# Side-chain requirements of a minibinder against a SAM-dependent methyltransferase

## The site and the starting interface

A surface built mostly from loops poses an awkward chemical problem: a binder has to cover aromatic rings while also finding partners for the backbone groups and charged side chains around them. The site studied here, on a SAM-dependent methyltransferase from Pseudomonadota, was of this kind. All complex structures were predicted, and every effect on binding was computed from those models rather than measured.

Target sequence: MTDHWQTVYATKSEQDVSWFQDTPTISLELIAVLGLAPEAAIIDVGGGASRLVDHLFDRGHRDLTVLDLSEAALTATRKRLGERAATVDWIVADITEWQPKRSYALWHDRAAFHFLTADSGRLSYRERLTRAVAPGGYAIIGTFASDGPERCSGLPVMRYDTDGLQREFGSEFEMIDSRREIHATPWGAEQRFQFATFRRGH

Starting minibinder of 86 residues: QIKRHKLDVGNVRLNIALVGIDEDGKRVYALEFALRDNPDDDKYWPFLQFGLPVDPNADELDVDMSGFSDEMRELLKQFLAWVKKQ

Folding the sequences together gives this model.
């Protein structure tokens, strides 16, 4: 099945996900430590249903891109942002097939990379990351932790601890920070996440 | 008022959480469908999640059920009945 993500997000396209999303506190803390200028280019990979873009606007960031496989997920976020959505670059793409046309100072991914359960998909992802993030730039990757759930939205995922993320990204990137997060769902379940911040070498 | 509830039909579970009231006074629920692999399994795997404003006086839900199984449709019928008792 070549487009699991489109099926998941197309099914969710009729939803207003704002009802049960929390502030993305860990992502925002990790981004804040980086001290990025307001004009620094930030891409949120798989961010179609996320409130991260809302908070980045509120914190003064002005060069924002949101990439997601699902046009429907992006439409929901564009509707929430209202007039502010016109200043965001919205990309409907499969990250493993997408060809970056510019560089970013920050590549952020929460819960998108871990859907790539095949080696070829992860290789393609890393190739896009390396092309899209200039030397001295950053990547923040958040996945289900090694003690987290085995599936996300009904689909199998790869789970990672810090060593696992280091193995996936460490050839071109240096891990400079890590953080665990426990996310509580509206239905009372816990989803344990592992985040890592990477910097691309000079 | 019950904030969380669950309903089961066959191998499918609907998890229900009341998450707010919209500006029209409708109760808004976070709904999660989950599936167990076998009837004897205790573990359910979430596969579909959405928010739904509900008018408890309506006879049907405003939801696109395209592609929903018989179990999912029955769960939504039971959900509406449950909401009307709240």
């Amino acid at each position: 099945m070549t487009d699991h993500w489109q099926t998941v997000y197309a099914t969710k396209s009729e939803q207003d996900v704002s009802w049960f999303q929390d502030t993305p506190t860990i992502s925002l803390e990790l981004i804040a430590v980086l001290g990025l200028a307001p004009e620094a280019a930030i891409i949120d990979v798989g961010g179609g249903a996320s409130r991260l873009v809302d908070h980045l606007f509120d914190r003064g960031h002005r060069d924002l891109t949101v990439l997601d496989l699902s046009e429907a997920a992006l439409t929901a976020t564009r509707k929430r942002l209202g007039e502010r959505a016109a200043t965001v670059d919205w990309i409907v793409a499969d990250i493993t097939e997408w060809q970056p046309k510019r560089s970013y100072a920050l590549w952020h991914d929460r819960a998108a990379f871990h859907f790539l359960t095949a080696d070829s998909g992860r290789l393609s992802y890393r190739e896009r990351l390396t092309r899209a993030v200039a030397p001295g730039g950053y990547a923040i990757i958040g996945t289900f932790a090694s003690d987290g759930p085995e599936r996300c939205s009904g689909l199998p995922v790869m789970r990672y601890d810090t060593d696992g993320l280091q193995r996936e990204f460490g050839s071109e990137f240096e891990m400079i920070d890590s953080r665990r997060e426990i996310h509580a769902t509206p239905w009372g379940a816990e989803q344990r996440f592992q985040f890592a911040t990477f910097r691309r070498g000079h | 008022q019950i904030k969380r509830h669950k309903l089961d039909v066959g191998n499918v579970r609907l998890n229900i959480a009341l998450v707010g009231i919209d500006e029209d006074g409708k109760r808004v629920y976070a709904l999660e469908f989950a599936l167990r692999d076998n009837p004897d399994d205790d573990k359910y795997w979430p596969f579909l999640q959405f928010g739904l404003p509900v008018d408890p006086n309506a006879d049907e839900l405003d939801v696109d059920m395209s592609g929903f199984s018989d179990e999912m449709r029955e769960l939504l019928k039971q959900f509406l009945a449950w909401v009307k008792k709240q």

The binder met the target mainly through four strands. Its Arg4, Asn15, Ala17, Ala30, Glu32 and Gln49 gathered around the target loop bearing Pro186 and Trp187, while its Val19 and Val28 covered target Trp19. Binder Asp37 formed a salt bridge with target Arg151. Each design was compared with its parent sequence, the best one found up to that point.

## The faces of strands 3 and 4

The E32Q change replaced the carboxylate of binder Glu32, which lay against target Trp187 from strand 3, with an amide. The variant, built from the starting sequence, was predicted to be by far the weaker binder and was set aside. It could not be placed reliably on the target. Because glutamine is nearly the same size as glutamate, the charge or hydrogen-bonding pattern probably mattered.

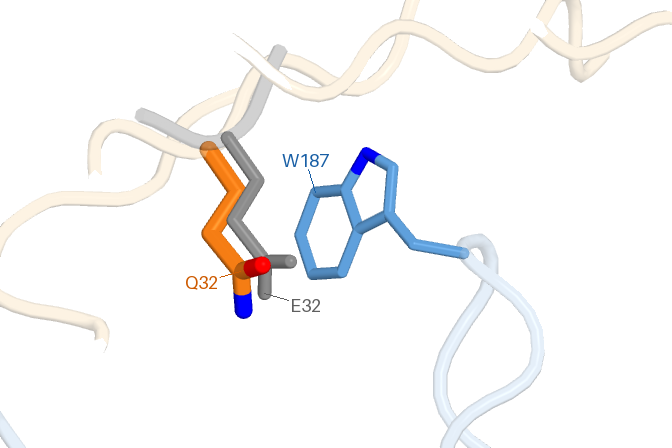
The E32Q change beside target Trp187, with the old side chain in gray, the new one in orange and target residues in blue. These views use one predicted model apiece and draw its polar contacts as dashes; the description keeps to bonds found in a majority of the models.

On strand 4, W45Y exchanged the indole of binder Trp45, which rested on target Glu150 and Arg151, for a phenol. With W45Y in place, predicted binding rose, and this design became the parent sequence. Tyr45 kept the same neighbors, while binder Lys43 gained a salt bridge with target Glu150 and binder Asp64 a backbone hydrogen bond with target Lys12. The smaller, hydroxyl-bearing ring may have suited this charged loop and left room for the lysine to approach.

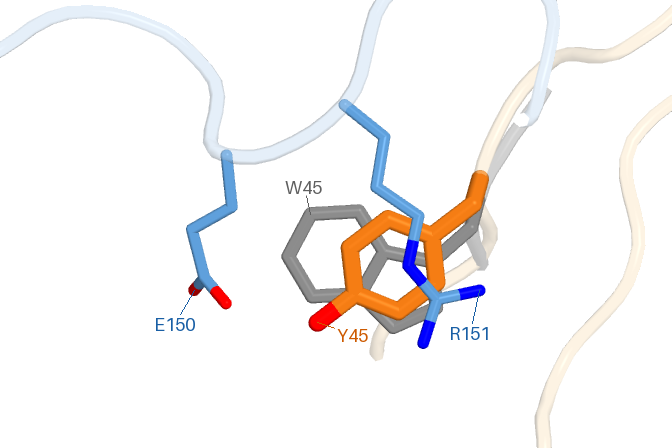
The W45Y change with target Glu150 and Arg151.

The L31F change put an aromatic ring at binder position 31 on strand 3, where leucine had only grazed target Trp187. It amounted to an upgrade in modelled binding and was carried forward. Phe31 was just as marginal a contact. Elsewhere, binder Val19 reached target Pro186 and binder Asp22 reached target Trp19, while the bond between Asp64 and Lys12 disappeared. The benefit was probably indirect, perhaps arising from altered packing within the binder.

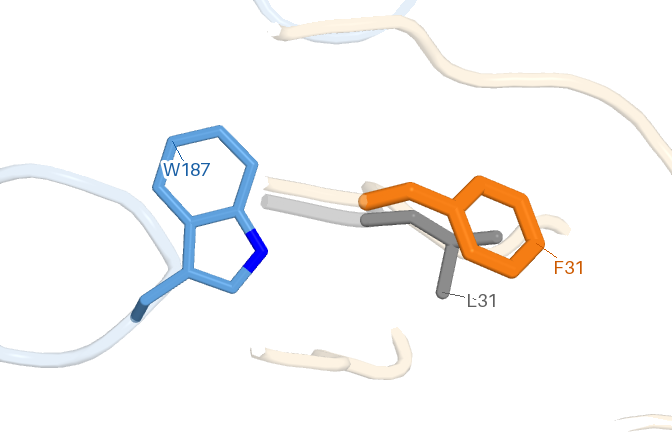
The L31F change near target Trp187.

The next design combined Y45F with F68L. Binder Tyr45 lay against target Glu150 and Arg151 and by now also hydrogen-bonded to Glu150, whereas Phe68, in a binder loop, had no consistent contact with the target. On this prediction, the pair would make binding much weaker, and neither change was kept. No dependable binding mode emerged. Loss of the tyrosine hydroxyl was a plausible cause, but its effect could not be separated from that of shrinking residue 68.

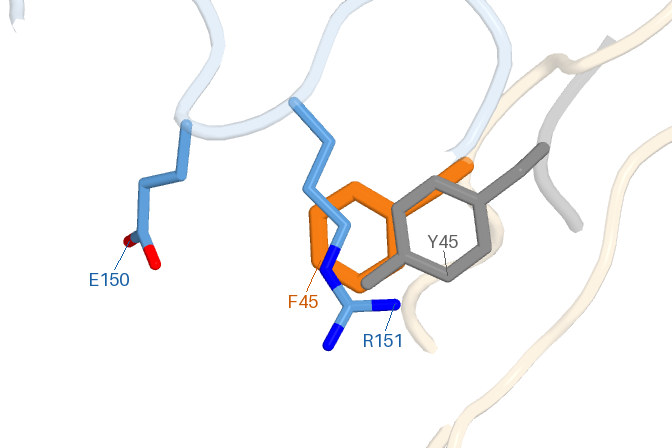
The Y45F change with target Glu150 and Arg151.

The F47Y change added a hydroxyl to binder Phe47, a strand 4 residue in contact with target Trp5. The variant was computed to be a much weaker binder than the parent sequence, which was retained. Its position on the target was uncertain, so no new contacts could be assigned. A hydroxyl is costly to bury without a partner, which may have counted against it here.

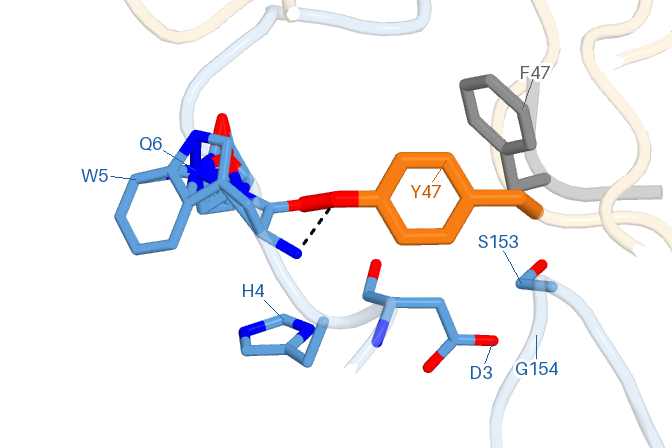
The F47Y change among target Asp3, His4, Trp5, Gln6, Ser153 and Gly154.

## The target's N-terminal segment and Pro186 loop

The D64N change neutralized binder Asp64, a loop residue with no persistent target contact in the parent sequence. With asparagine in place, expected binding rose, and the change was adopted. Asn64 formed a hydrogen bond with target Glu14 and a backbone hydrogen bond with target Gln15, and binder Phe47 extended its contact to target Val8. An amide can donate a hydrogen bond to a glutamate that an aspartate would repel, which likely explained the gain.

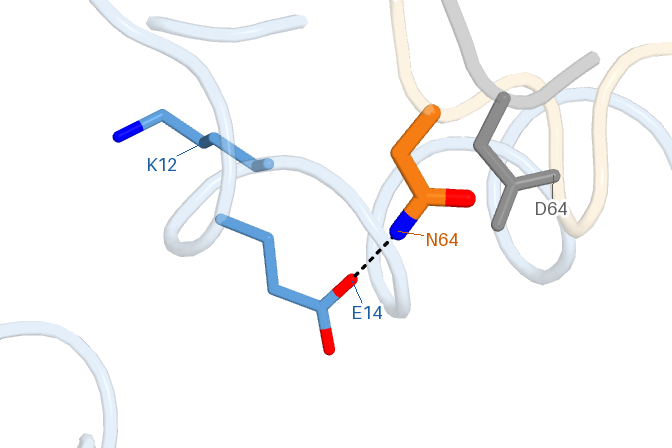
The D64N change with target Lys12 and Glu14.

A17P and F47M were then introduced together. Binder Ala17, on strand 2, touched target Pro186, and binder Phe47 lay against target Trp5 and Val8. The combination was a severe downgrade to predicted binding and was discarded. The model gave no trustworthy arrangement of the complex. Proline lacks the backbone NH used in strand pairing, and methionine lacks a flat ring, so either change or both could have been responsible.

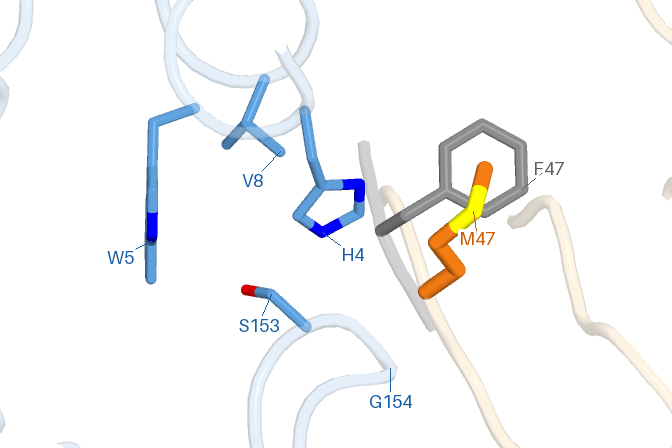
The F47M change with target His4, Trp5, Val8, Ser153 and Gly154.

F47Y was tried again, now in the parent sequence carrying Asn64, where binder Phe47 contacted target Trp5 and Val8. According to the model, it would make binding weaker, and phenylalanine stayed. Tyr47 left those partners and only brushed target Ser153 and Gly154, while binder Leu48 shifted from target Lys12 to Thr11. Both results for tyrosine were consistent with a patch that preferred a wholly nonpolar ring.

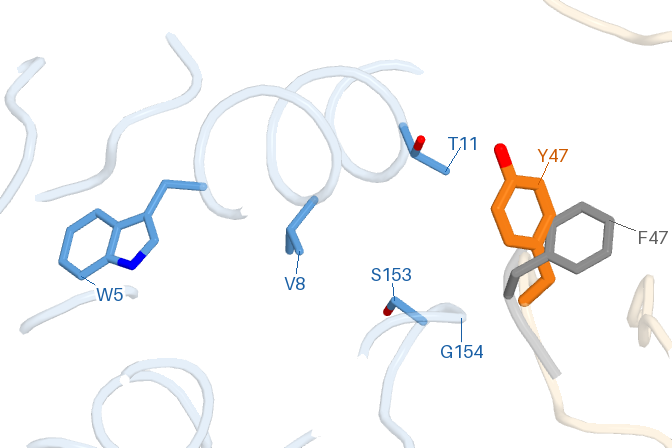
The F47Y change with target Trp5, Val8, Thr11, Ser153 and Gly154.

On strand 1, R4W replaced binder Arg4, which hydrogen-bonded to the backbone of target Pro186 and lay along Trp187. The resulting variant was predicted to be a far weaker binder than the parent sequence and was dropped. It had no well-defined position on the target. A rigid indole probably could not reproduce the way arginine both covered a ring and reached a backbone carbonyl.

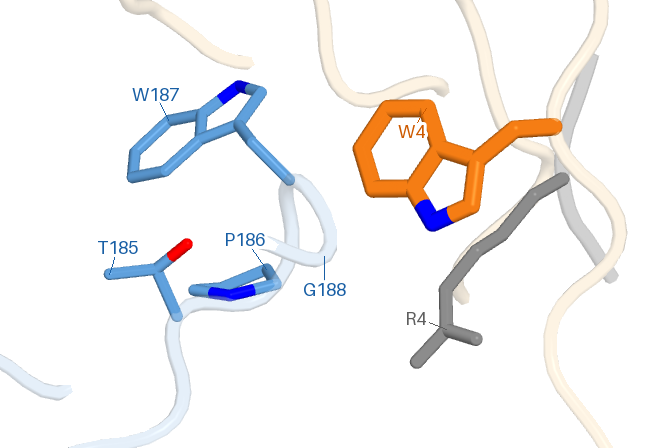
The R4W change with target Thr185, Pro186, Trp187 and Gly188.

## The sheet facing target Gln15, Trp19 and Trp187

The F50M change substituted a flexible thioether chain for the ring of binder Phe50, which rested on target Gln15 from strand 4. With F50M in place, computed binding fell sharply, and the parent sequence stood. Met50 still touched Gln15, so the contacts did not explain the loss.

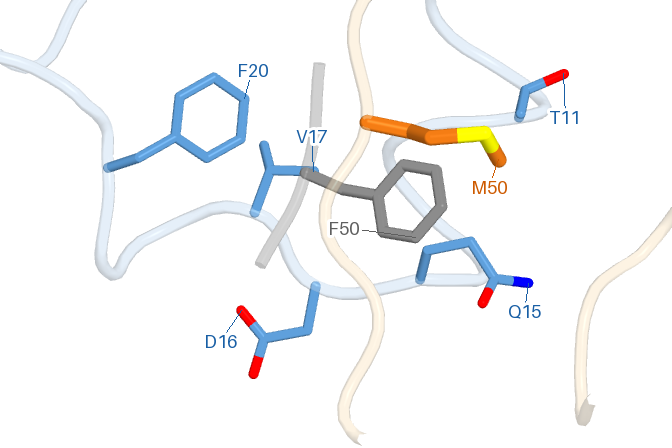
The F50M change with target Thr11, Gln15, Asp16, Val17 and Phe20.

E32D shortened binder Glu32, the neighbor of target Trp187, by one methylene while preserving its charge. In the model this was a major downgrade to binding, and it was not retained. Asp32 remained against Trp187, leaving no obvious missing contact. The result suggested that charge alone was insufficient and that the reach of the carboxylate also mattered.

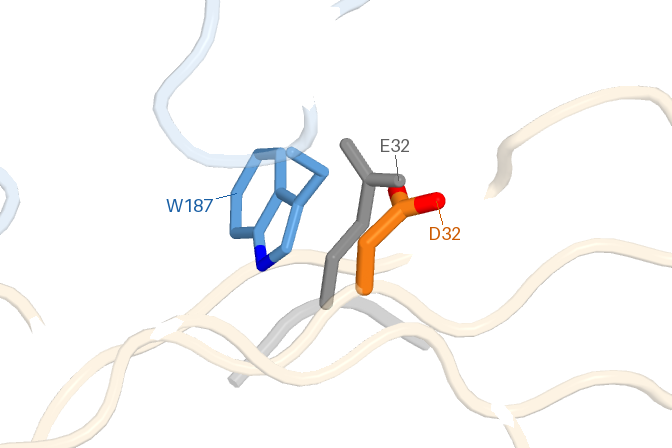
The E32D change beside target Trp187.

L48G removed the side chain of binder Leu48, which extended from strand 4 to Val8 and Lys12 on a target helix. The prediction was that this would make binding weaker, so the parent sequence was unchanged. Gly48 made no lasting contact with the target. Lost nonpolar packing was the simplest interpretation, although glycine may also have loosened the strand.

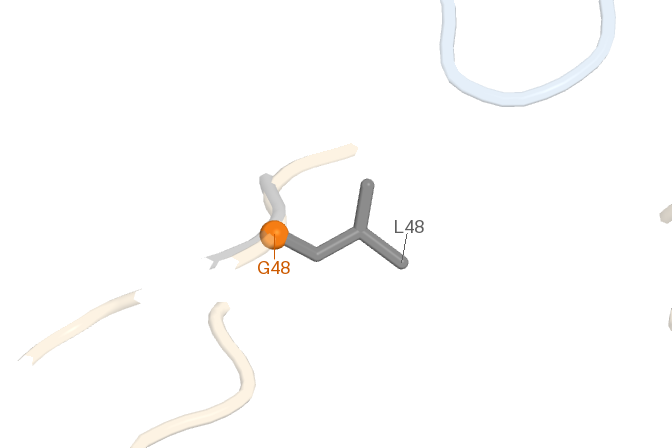
The L48G change, with the old binder laid onto the new pose and no target residue close enough to be drawn.

E32T placed a short, neutral, beta-branched residue where binder Glu32 met target Trp187. Built from the same parent sequence, this variant was expected to be much the weaker binder and was not pursued. No reliable docking geometry was obtained. Threonine generally suits strands, but that preference apparently could not make up for the length and charge of glutamate.

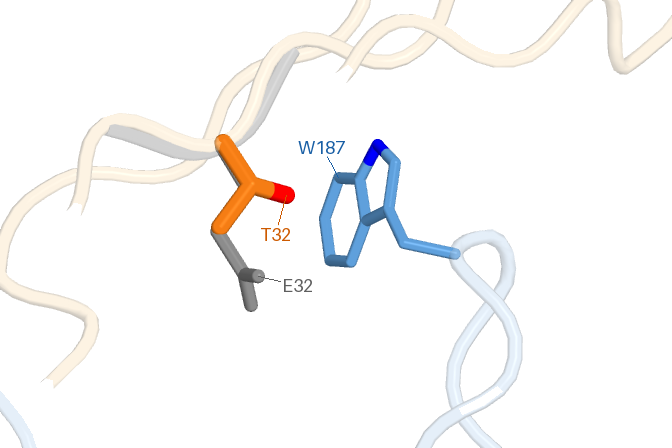
The E32T change near target Trp187, with the variant laid onto the earlier design's pose.

The P53S change altered binder Pro53, whose ring lay against target Trp19 from strand 4. With serine in place, modelled binding fell, and proline was kept. Ser53 had no stable target contact. Binder Asp22 lost target Trp19, binder Ala30 lost target Phe20, and the backbone hydrogen bond between binder Gly51 and target Asp16 disappeared. New contacts of binder Val19 with Trp19 and binder Leu48 with target Thr11 did not compensate. Proline probably both covered the indole and held the nearby backbone in position.

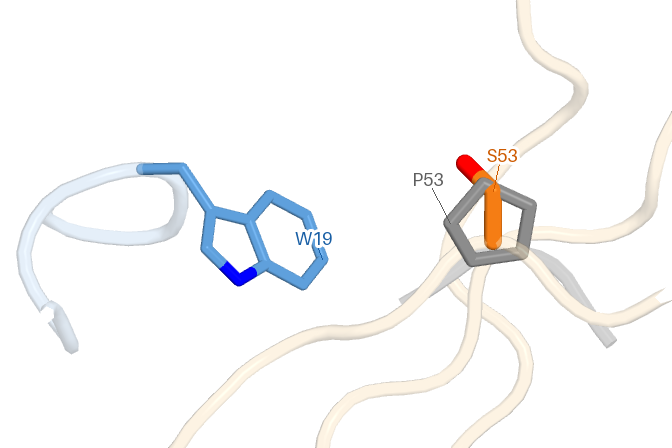
The P53S change with target Trp19.

V28I and L48M were made in a single design. Binder Val28, on strand 3, touched target Trp19, and binder Leu48 touched target Val8 and Lys12. Together they represented an upgrade to predicted binding, and both entered the parent sequence. Ile28 stayed on Trp19, although binder Asp22 lost its contact there, and Met48 lay across target Thr11, Lys12 and Gln15. Added bulk at the indole or a more adaptable chain along the helix could have helped, but neither change was tested alone.

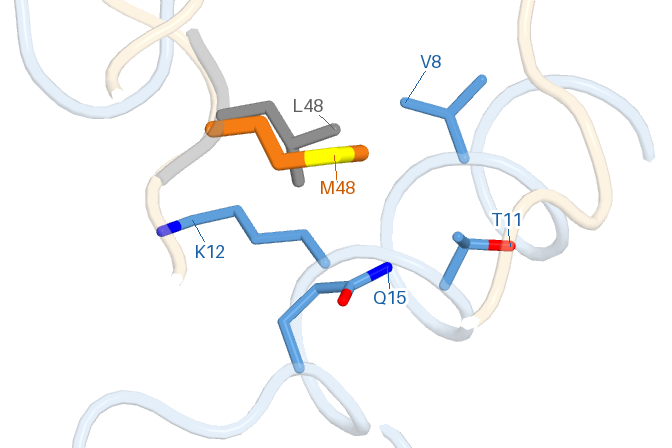
The L48M change with target Val8, Thr11, Lys12 and Gln15.

E32S reduced binder Glu32, still against target Trp187, to a small hydroxyl-bearing residue. By this calculation it would make binding far weaker, and glutamate remained. Ser32 kept contact with Trp187, but the hydrogen bonds from binder Tyr45 to target Glu150 and from binder Gly51 to target Asp16 were lost, as was the contact of binder Met48 with target Gln15. These scattered losses suggested that Glu32 helped to seat the sheet as a whole.

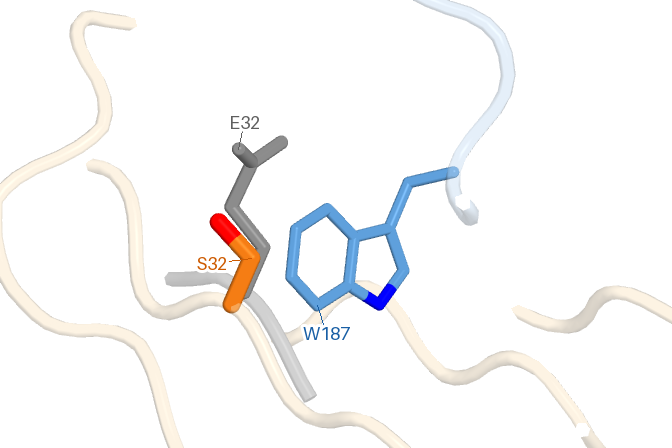
The E32S change beside target Trp187.

## The flanks at target Glu150 and Trp19

The K43S change removed the positive charge of Lys43, the binder loop residue that formed a salt bridge with target Glu150. Relative to the parent sequence, the variant was modelled as the weaker binder and was rejected. Ser43 did not engage the target consistently, and binder Tyr45 lost both its hydrogen bond and its packing with Glu150. The lysine may therefore have held the glutamate where the tyrosine could reach it.

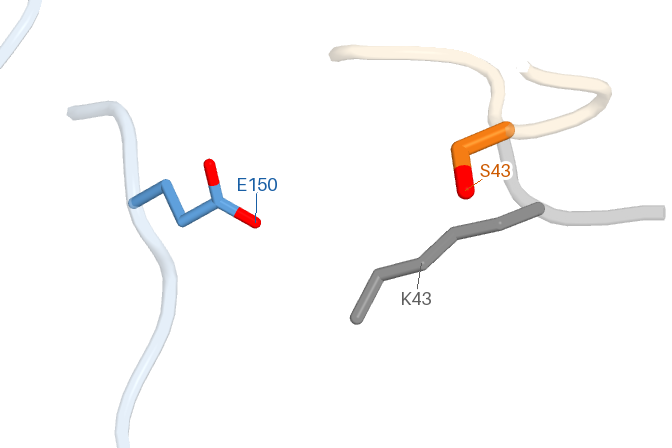
The K43S change with target Glu150.

L52H introduced an imidazole on strand 4 in place of binder Leu52, which made only glancing contact with target Trp19. With L52H in place, predicted binding fell, and leucine was retained. His52 was equally peripheral to Trp19, but binder Tyr45 lost its hydrogen bond to target Glu150 and binder Gln49 lost contact with target Phe20. The local contacts did not account for this, and the more polar residue may have disturbed the binder's own packing.

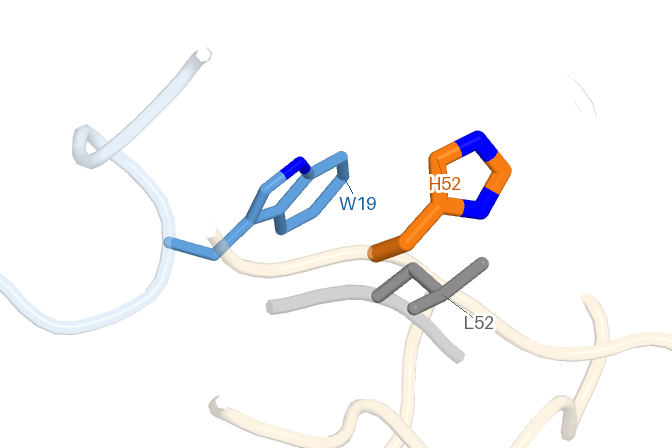
The L52H change near target Trp19.

## The assembled interface

The best design overall carried V28I, L31F, W45Y, L48M and D64N. It was predicted to bind far better than the starting minibinder, and its interface was modelled with confidence.

Final sequence: QIKRHKLDVGNVRLNIALVGIDEDGKRIYAFEFALRDNPDDDKYYPFMQFGLPVDPNADELDVNMSGFSDEMRELLKQFLAWVKKQ

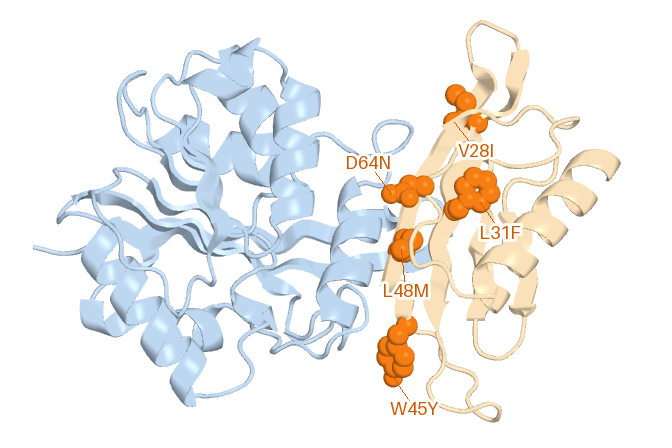
The whole final complex, with the target in pale blue, the binder in pale orange and the side chains that differ from the start as orange spheres.

## What the target wanted from a binder

The predictions favored a sheet that enclosed the target's Pro186 and Trp187 loop with binder Arg4, Asn15, Ala17, Ala30, Glu32 and Gln49. Position 32 appeared to need a long acidic side chain, since glutamine, aspartate, threonine and serine were all heavily penalized. At position 4, the flexible hydrogen-bond donor arginine was strongly preferred to tryptophan.

Along the target's N-terminal segment, the models favored phenylalanine at binder positions 47 and 50, a substantial nonpolar chain at 48, and a neutral amide at 64 facing target Glu14. Target Trp19 was covered by binder Pro53 and an aliphatic residue at 28, with Ile28 and Met48 supported only as a pair. At target Glu150 and Arg151, the preferred arrangement was binder Tyr45 accompanied by the complementary charges of Lys43 and Asp37, although Asp37 was never varied. Backbone hydrogen bonds from binder Pro46 to target Gly154 and from binder Gly51 to target Asp16 completed the interface.

The predictions argued against adding a hydroxyl at binder position 47, giving up the ring at 50, or trimming positions 43, 48 and 53 to serine or glycine. They also favored the hydrophobic Phe31 and Leu52, which hardly met the target, so sparse contact was no sign that a position could be changed freely.